A methionine sits near the middle of a largely helical, largely hydrophobic site on the target, a DUF1465 family protein from Sphingomonas. Facing it is a 68-residue minibinder with two helices. Every structure and binding outcome here is computed, and none has been measured.

The target sequence: MHRHLIESVYSEAMVLADEMRHYCEHQSPIDAAHLDPMTGVLLSCESLRLTTRLMHLLAWLLGHRAWAAGEVDSGPGRLPALPETSDSVRLRLPDAARALIAIGEALYRRAGALDVAMIAGPRPASPARALQQRLAVDLRG

The starting binder: MKKKDDDEELIELLKKIKELLEEAIKILKEVIKAAKEGDLDGVMKLVEENKKVFKEFIKAVKEYKESV

Predicted complex (target, then binder):
């Protein structure tokens, strides 16, 4: 059961989401005032990308929590694959934004590894498992 | 191609980019609140609203990059 890992990631995601909101509301305008216009647009773009990443993460985590609590009939879908910010872009950003992006990407990777582990499960590698996977795909079609 | 018209277009694009980010942050605040309440349906609806904002935002950023 991966419930403890889901709750740990959930707690971290909630803290990070609030820190990101605070950054965008209070510090980002101050940082942007010292940037040339193109870098300011880049900061806005990367801020939106991180915000979107956190929303997908929270929806996925809540889906697992709701399923574990018996509130929904099935778990969430797969965690979406989202591209990470390139080093060249990241190095152009203010320190606070760069830190938030790094933390958010690391957290999303942990959730992604957990997502993969939950699909694979602690199952024996066997013909029966291959049949079960086929049946699950057919039932979803 | 007039420089004044180009400057006005860029200012409008920057304003739109800022407004769309502000809208996304408002959605994030609502997601945080819904998540604290355990409102999965609410969070999923807000994620869908953000997708529309994200699409318009990326379009505006592309237009800005092409104009500078």

That methionine is the target's Met55, and both binder helices touch it. Each round alters the binder and is judged against the incumbent, the best design so far.

What happens with K29R/V68T? Lys29, in the first helix, rests against the target's Arg21 and forms a salt bridge with its Glu25, while Val68, at the binder's tail, touches the target's Met38. The pair is predicted to strengthen binding and becomes the incumbent. Arg29 keeps the lysine's partners, and Thr68 lets go of Met38. Binder residues Leu10 and Ile11 now reach the target's Pro37, while Ile17 and Val61 leave its Val41. The binder may have settled slightly differently, but neither change can be credited alone.

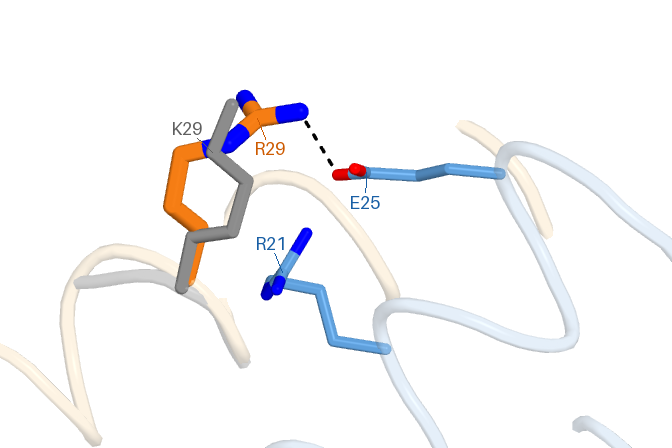
K29R beside the target's Arg21 and Glu25, with the old side chain gray, the new one orange and target residues blue. Dashes in these pictures mark polar contacts in a single prediction; some don't hold up in repeat predictions, and the text doesn't count them.

Does it matter if an isomer is swapped in, as in I58L? Ile58, in the second helix, only grazes the target's Arg49. Predicted binding is sharply reduced, and the incumbent stays. The variant cannot be placed on the target with confidence. So faint a contact does not explain this, though the isoleucine's shape may matter within the binder itself.

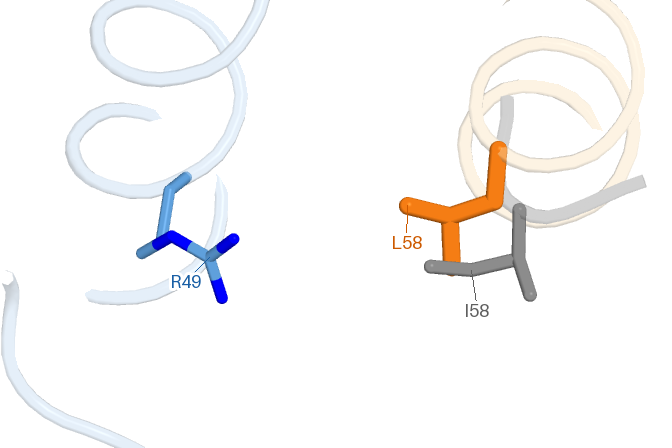
I58L near the target's Arg49.

What about an aromatic ring in the first helix, L28F? Leu28 lies against the target's Arg21, Thr51 and Met55. The modelled interface improves, and the change is carried forward. Phe28 keeps those neighbours and adds Ala17, Met20 and Leu54, so it probably fills a hydrophobic hollow that leucine left partly empty. Elsewhere, the recent contacts with the target's Pro37 disappear and those with Val41 return.

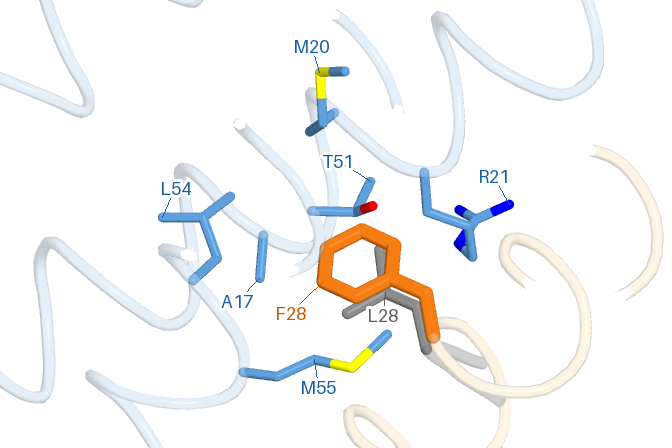
L28F among the target's Ala17, Met20, Arg21, Thr51, Leu54 and Met55.

How does R29P fare next door? Arg29 leans on the target's Arg21 and pairs with its Glu25. The change is predicted to weaken binding greatly and is dropped. No reliable binding position emerges. Proline has no charge for the salt bridge and no backbone amide hydrogen, so it likely disturbs the helix as well.

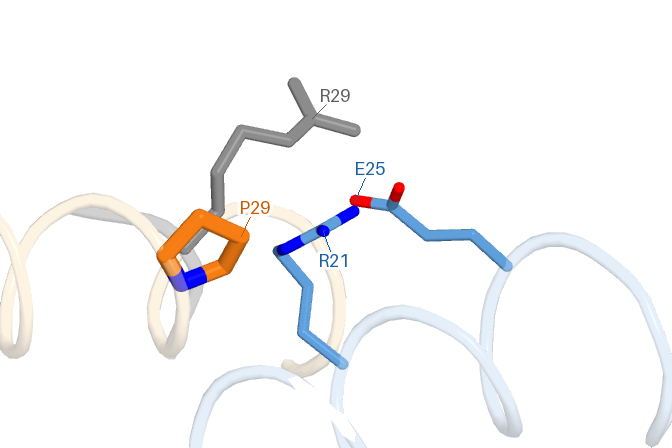
R29P overlaid on the earlier complex, with the target's Arg21 and Glu25.

Suppose both positions change, as F28W/R29L? Phe28 occupies the hollow by the target's Met20 and Leu54, and Arg29 holds the salt bridge. The modelled interface deteriorates badly, so the incumbent stands. The binder docks differently, with Trp28 against the target's Leu48 and Arg49 and Leu29 without a lasting partner. Tryptophan may be too large, or the lost charge may matter; this round cannot separate the two.

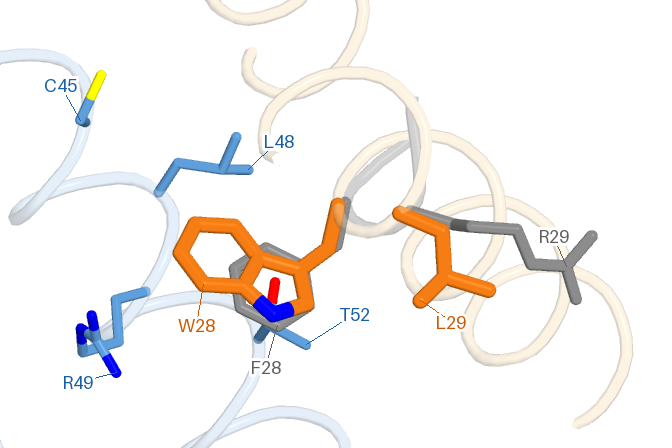
F28W/R29L with old and new binders superimposed, near the target's Cys45, Leu48, Arg49 and Thr52.

What of a return to lysine, R29K? Arg29 still engages the target's Arg21 and Glu25. Predicted binding is essentially unchanged, and arginine is retained. Lys29 meets the same partners and forms the same bridge, so either long, positive side chain seems to serve. This hints that V68T contributed to the first round's gain, although Phe28 has arrived since.

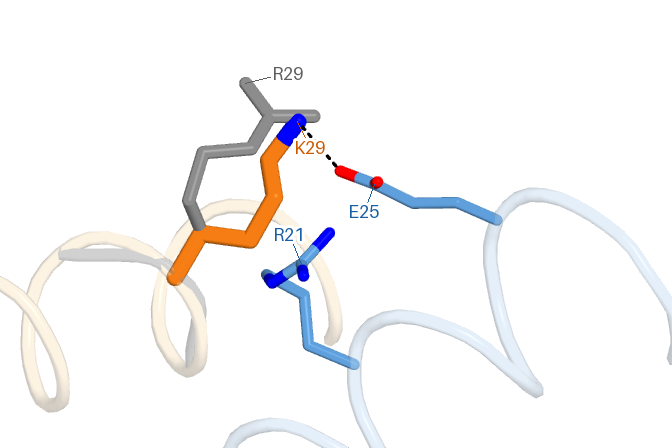
R29K beside the target's Arg21 and Glu25.

Now take one change in each helix: what does I25K/N50Q do? Ile25 touches the target's Cys24, while Asn50 hydrogen-bonds to its Thr52 and lies against Met55. Predicted binding falls steeply, and neither change is kept. The variant finds no dependable placement. Lysine puts a charge at a nonpolar contact, and the longer glutamine could spoil the hydrogen bond, but either or both may be responsible.

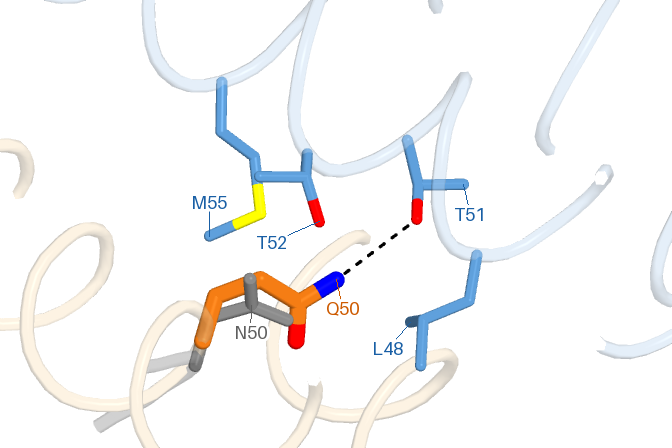
N50Q near the target's Leu48, Thr51, Thr52 and Met55.

And if two lysines are replaced, in K36I/K51P? Lys36 rests on the target's Met14, and Lys51 just brushes its His56. Together they are predicted to weaken binding severely, and both are discarded. Ile36 still touches Met14, while Pro51 makes no consistent contact. A proline inside the second helix is the natural suspect, though it is not tested alone.

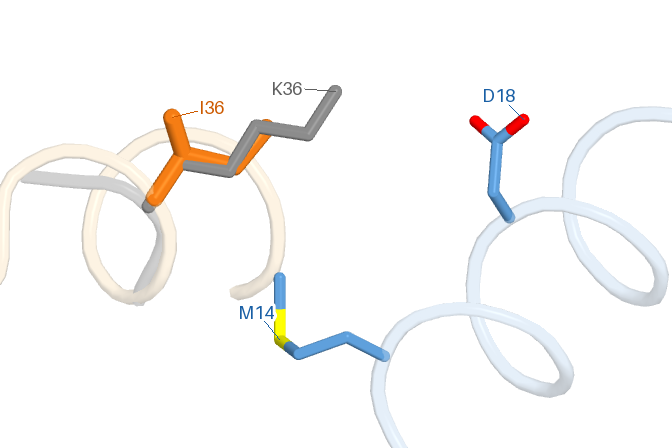
K36I near the target's Met14 and Asp18.

What does an acid do late in the second helix, with Y64E? Tyr64 covers the target's Met38 and Val41. The modelled interface deteriorates markedly, and the tyrosine stays. Glu64 has no stable hold on the target, and the binder's Val61 also loses Val41 and Cys45. A charged group is presumably a poor substitute for a ring on this greasy patch.

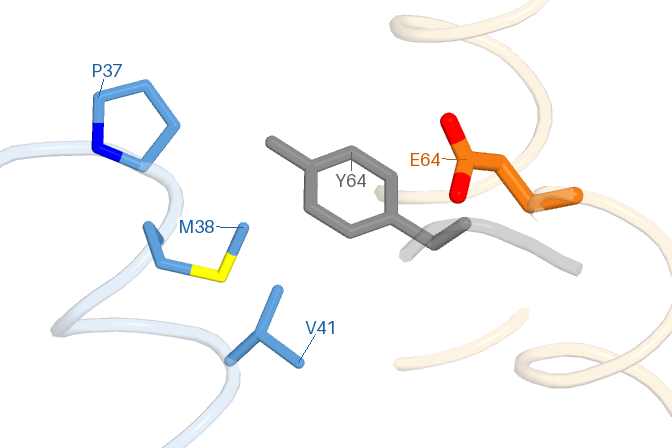
Y64E by the target's Pro37, Met38 and Val41.

Is the answer different for the neutral Y64Q? Again the starting point is Tyr64 against the target's Met38 and Val41. Predicted binding is again greatly reduced, leaving the incumbent in place. Gln64 likewise fails to keep contact. Charge alone therefore cannot account for both results; the shared loss of a broad, nonpolar ring is the likelier cause.

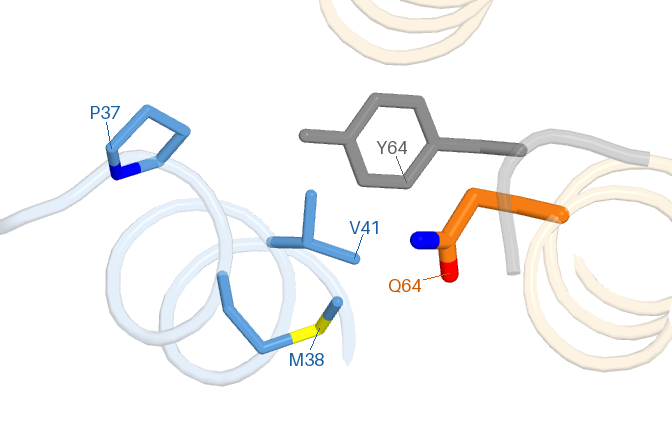
Y64Q by the target's Pro37, Met38 and Val41.

Back on the first helix, what follows from I32K? Ile32 sits against the target's Ala17 and Arg21. This change is predicted to weaken binding substantially and is set aside. The binder takes up another position, in which Lys32 has no steady partner. A positive charge probably fits poorly between a small hydrophobic residue and an arginine.

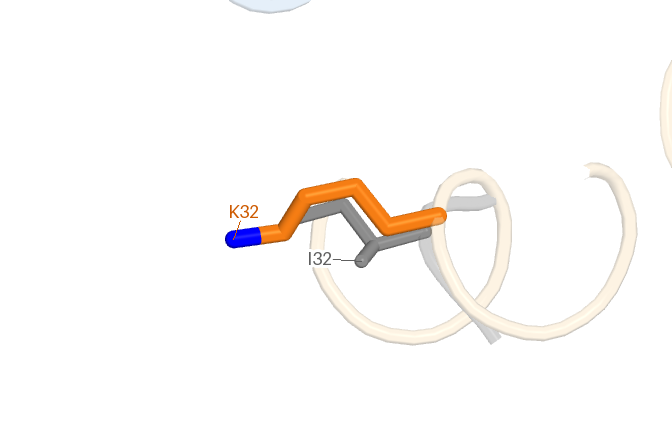
I32K with old and new binders superimposed and no target residue close enough to be drawn.

How does another leucine take to becoming a ring, in L40F? Leu40, early in the second helix, touches the target's Leu62 and Gly63. The modelled interface deteriorates considerably, so leucine remains. Phe40 touches the same residues, and the contacts do not explain the loss. Perhaps there is no spare room here for extra bulk.

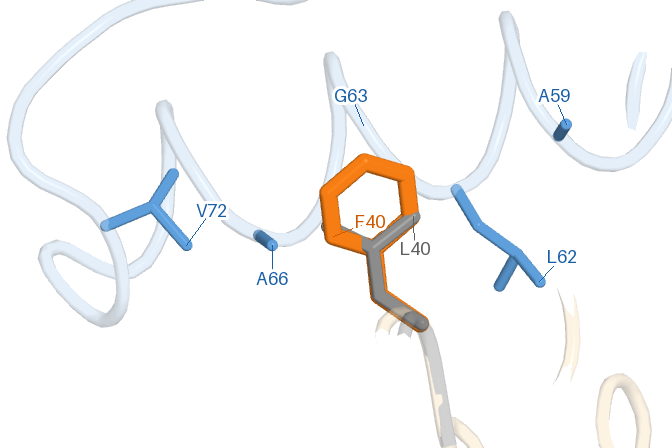
L40F among the target's Ala59, Leu62, Gly63, Ala66 and Val72.

What if a ring turns polar, as in F57H? Phe57, in the second helix, lies across the target's Ser44, Cys45 and Leu48. Predicted binding is improved, and this variant becomes the incumbent. His57 keeps those contacts and adds a hydrogen bond to Ser44. The likely reason is that imidazole preserves a flat ring while giving the serine a polar partner.

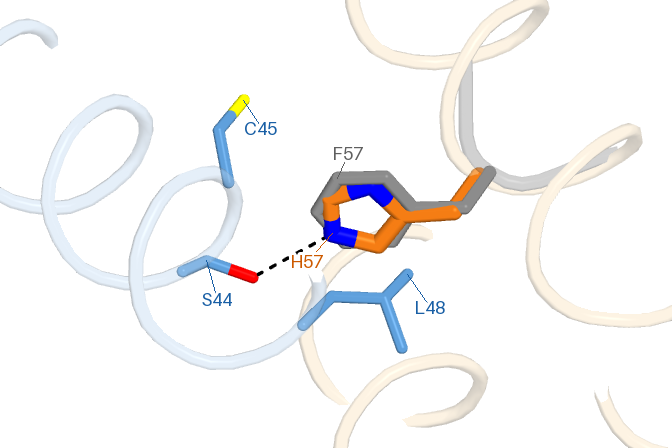
F57H against the target's Ser44, Cys45 and Leu48.

What does one more carbon do, with V47I? Val47, in the second helix, touches the target's Met55. The change makes no clear difference to predicted binding and is not adopted. Ile47 also reaches the target's His56, but the binder's Ile27 loses Met55, and contacts shift around Leu40 and Val61. Gains and losses may simply cancel.

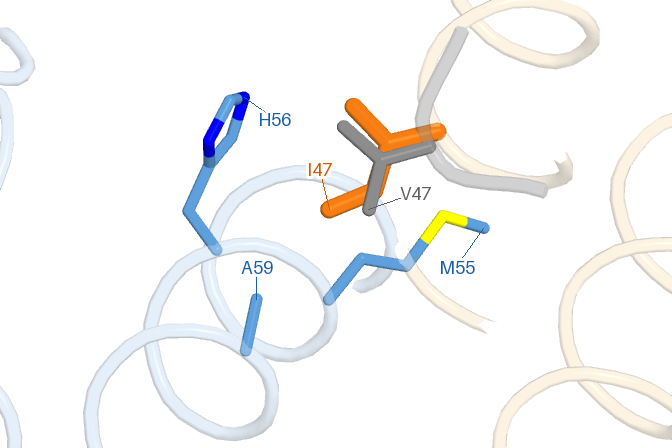
V47I beside the target's Met55, His56 and Ala59.

A turn earlier in that helix, what comes of M44L? The binder's Met44 has no regular contact with the target. Predicted binding stays about level, and so methionine is kept. Leu44 only skims the target's Ala59, which suggests that the position lies at the margin of the interface.

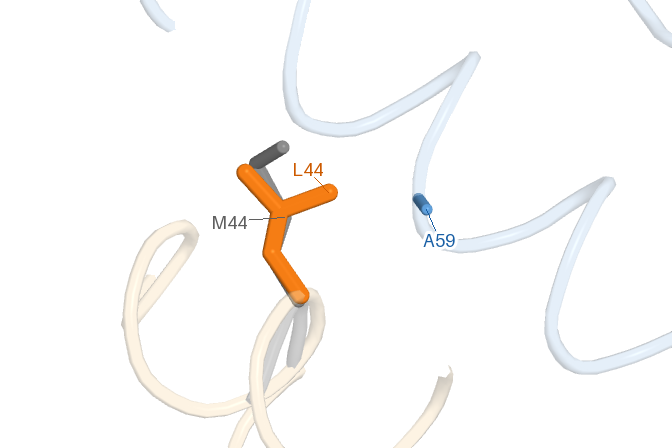
M44L near the target's Ala59.

And what about V31Y? Val31, in the first helix, touches the target's Met55. The modelled interface holds roughly steady, and the incumbent is unchanged. Tyr31 hydrogen-bonds to the target backbone at Met55 and Ala59 and lies against Met55 and Leu58, while the binder's Ile27 loses Met55. That loss, or the cost of burying a hydroxyl, may offset the new bonds.

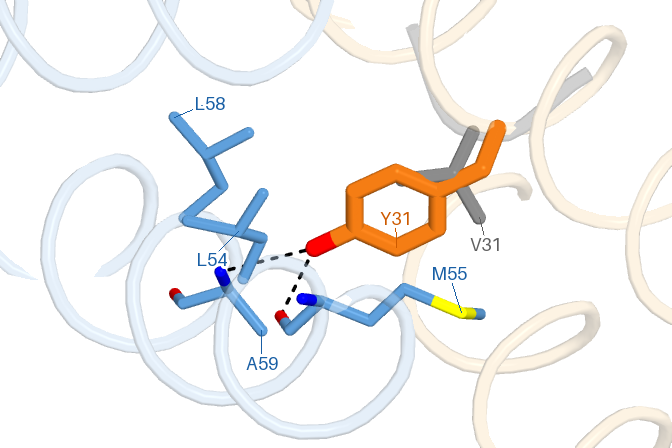
V31Y among the target's Leu54, Met55, Leu58 and Ala59.

The best design overall carries L28F/K29R/F57H/V68T. It has a confidently modelled interface and is predicted to bind far better than the starting binder.

Its sequence: MKKKDDDEELIELLKKIKELLEEAIKIFREVIKAAKEGDLDGVMKLVEENKKVFKEHIKAVKEYKEST

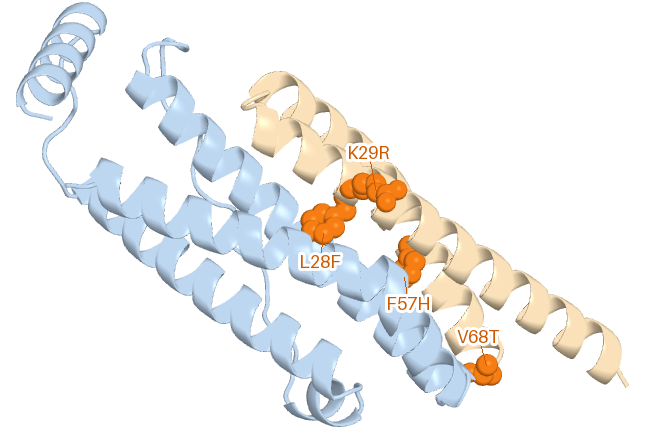
The final complex, with the target pale blue, the binder pale orange and side chains that differ from the start as orange spheres.

So what does this target want? The predictions favor two intact helices laying hydrophobic side chains around its Met55. At the centre they favor phenylalanine at binder position 28, reaching the target's Met20 and Leu54, with isoleucine at 32 and arginine or lysine at 29 to pair with the target's Glu25. Along the second helix they favor leucine at 40, histidine at 57 for the target's Ser44, and tyrosine at 64 over its Met38 and Val41. The binder's Asn50 and Phe54 also contact the target around Thr52, though neither was changed alone.

Binder positions 31, 44 and 47 tolerate the substitutions tried, without predicted gain. The predictions argue against proline within the helices, lysine at 32, phenylalanine at 40, leucine at 58, and glutamate or glutamine in place of the ring at 64.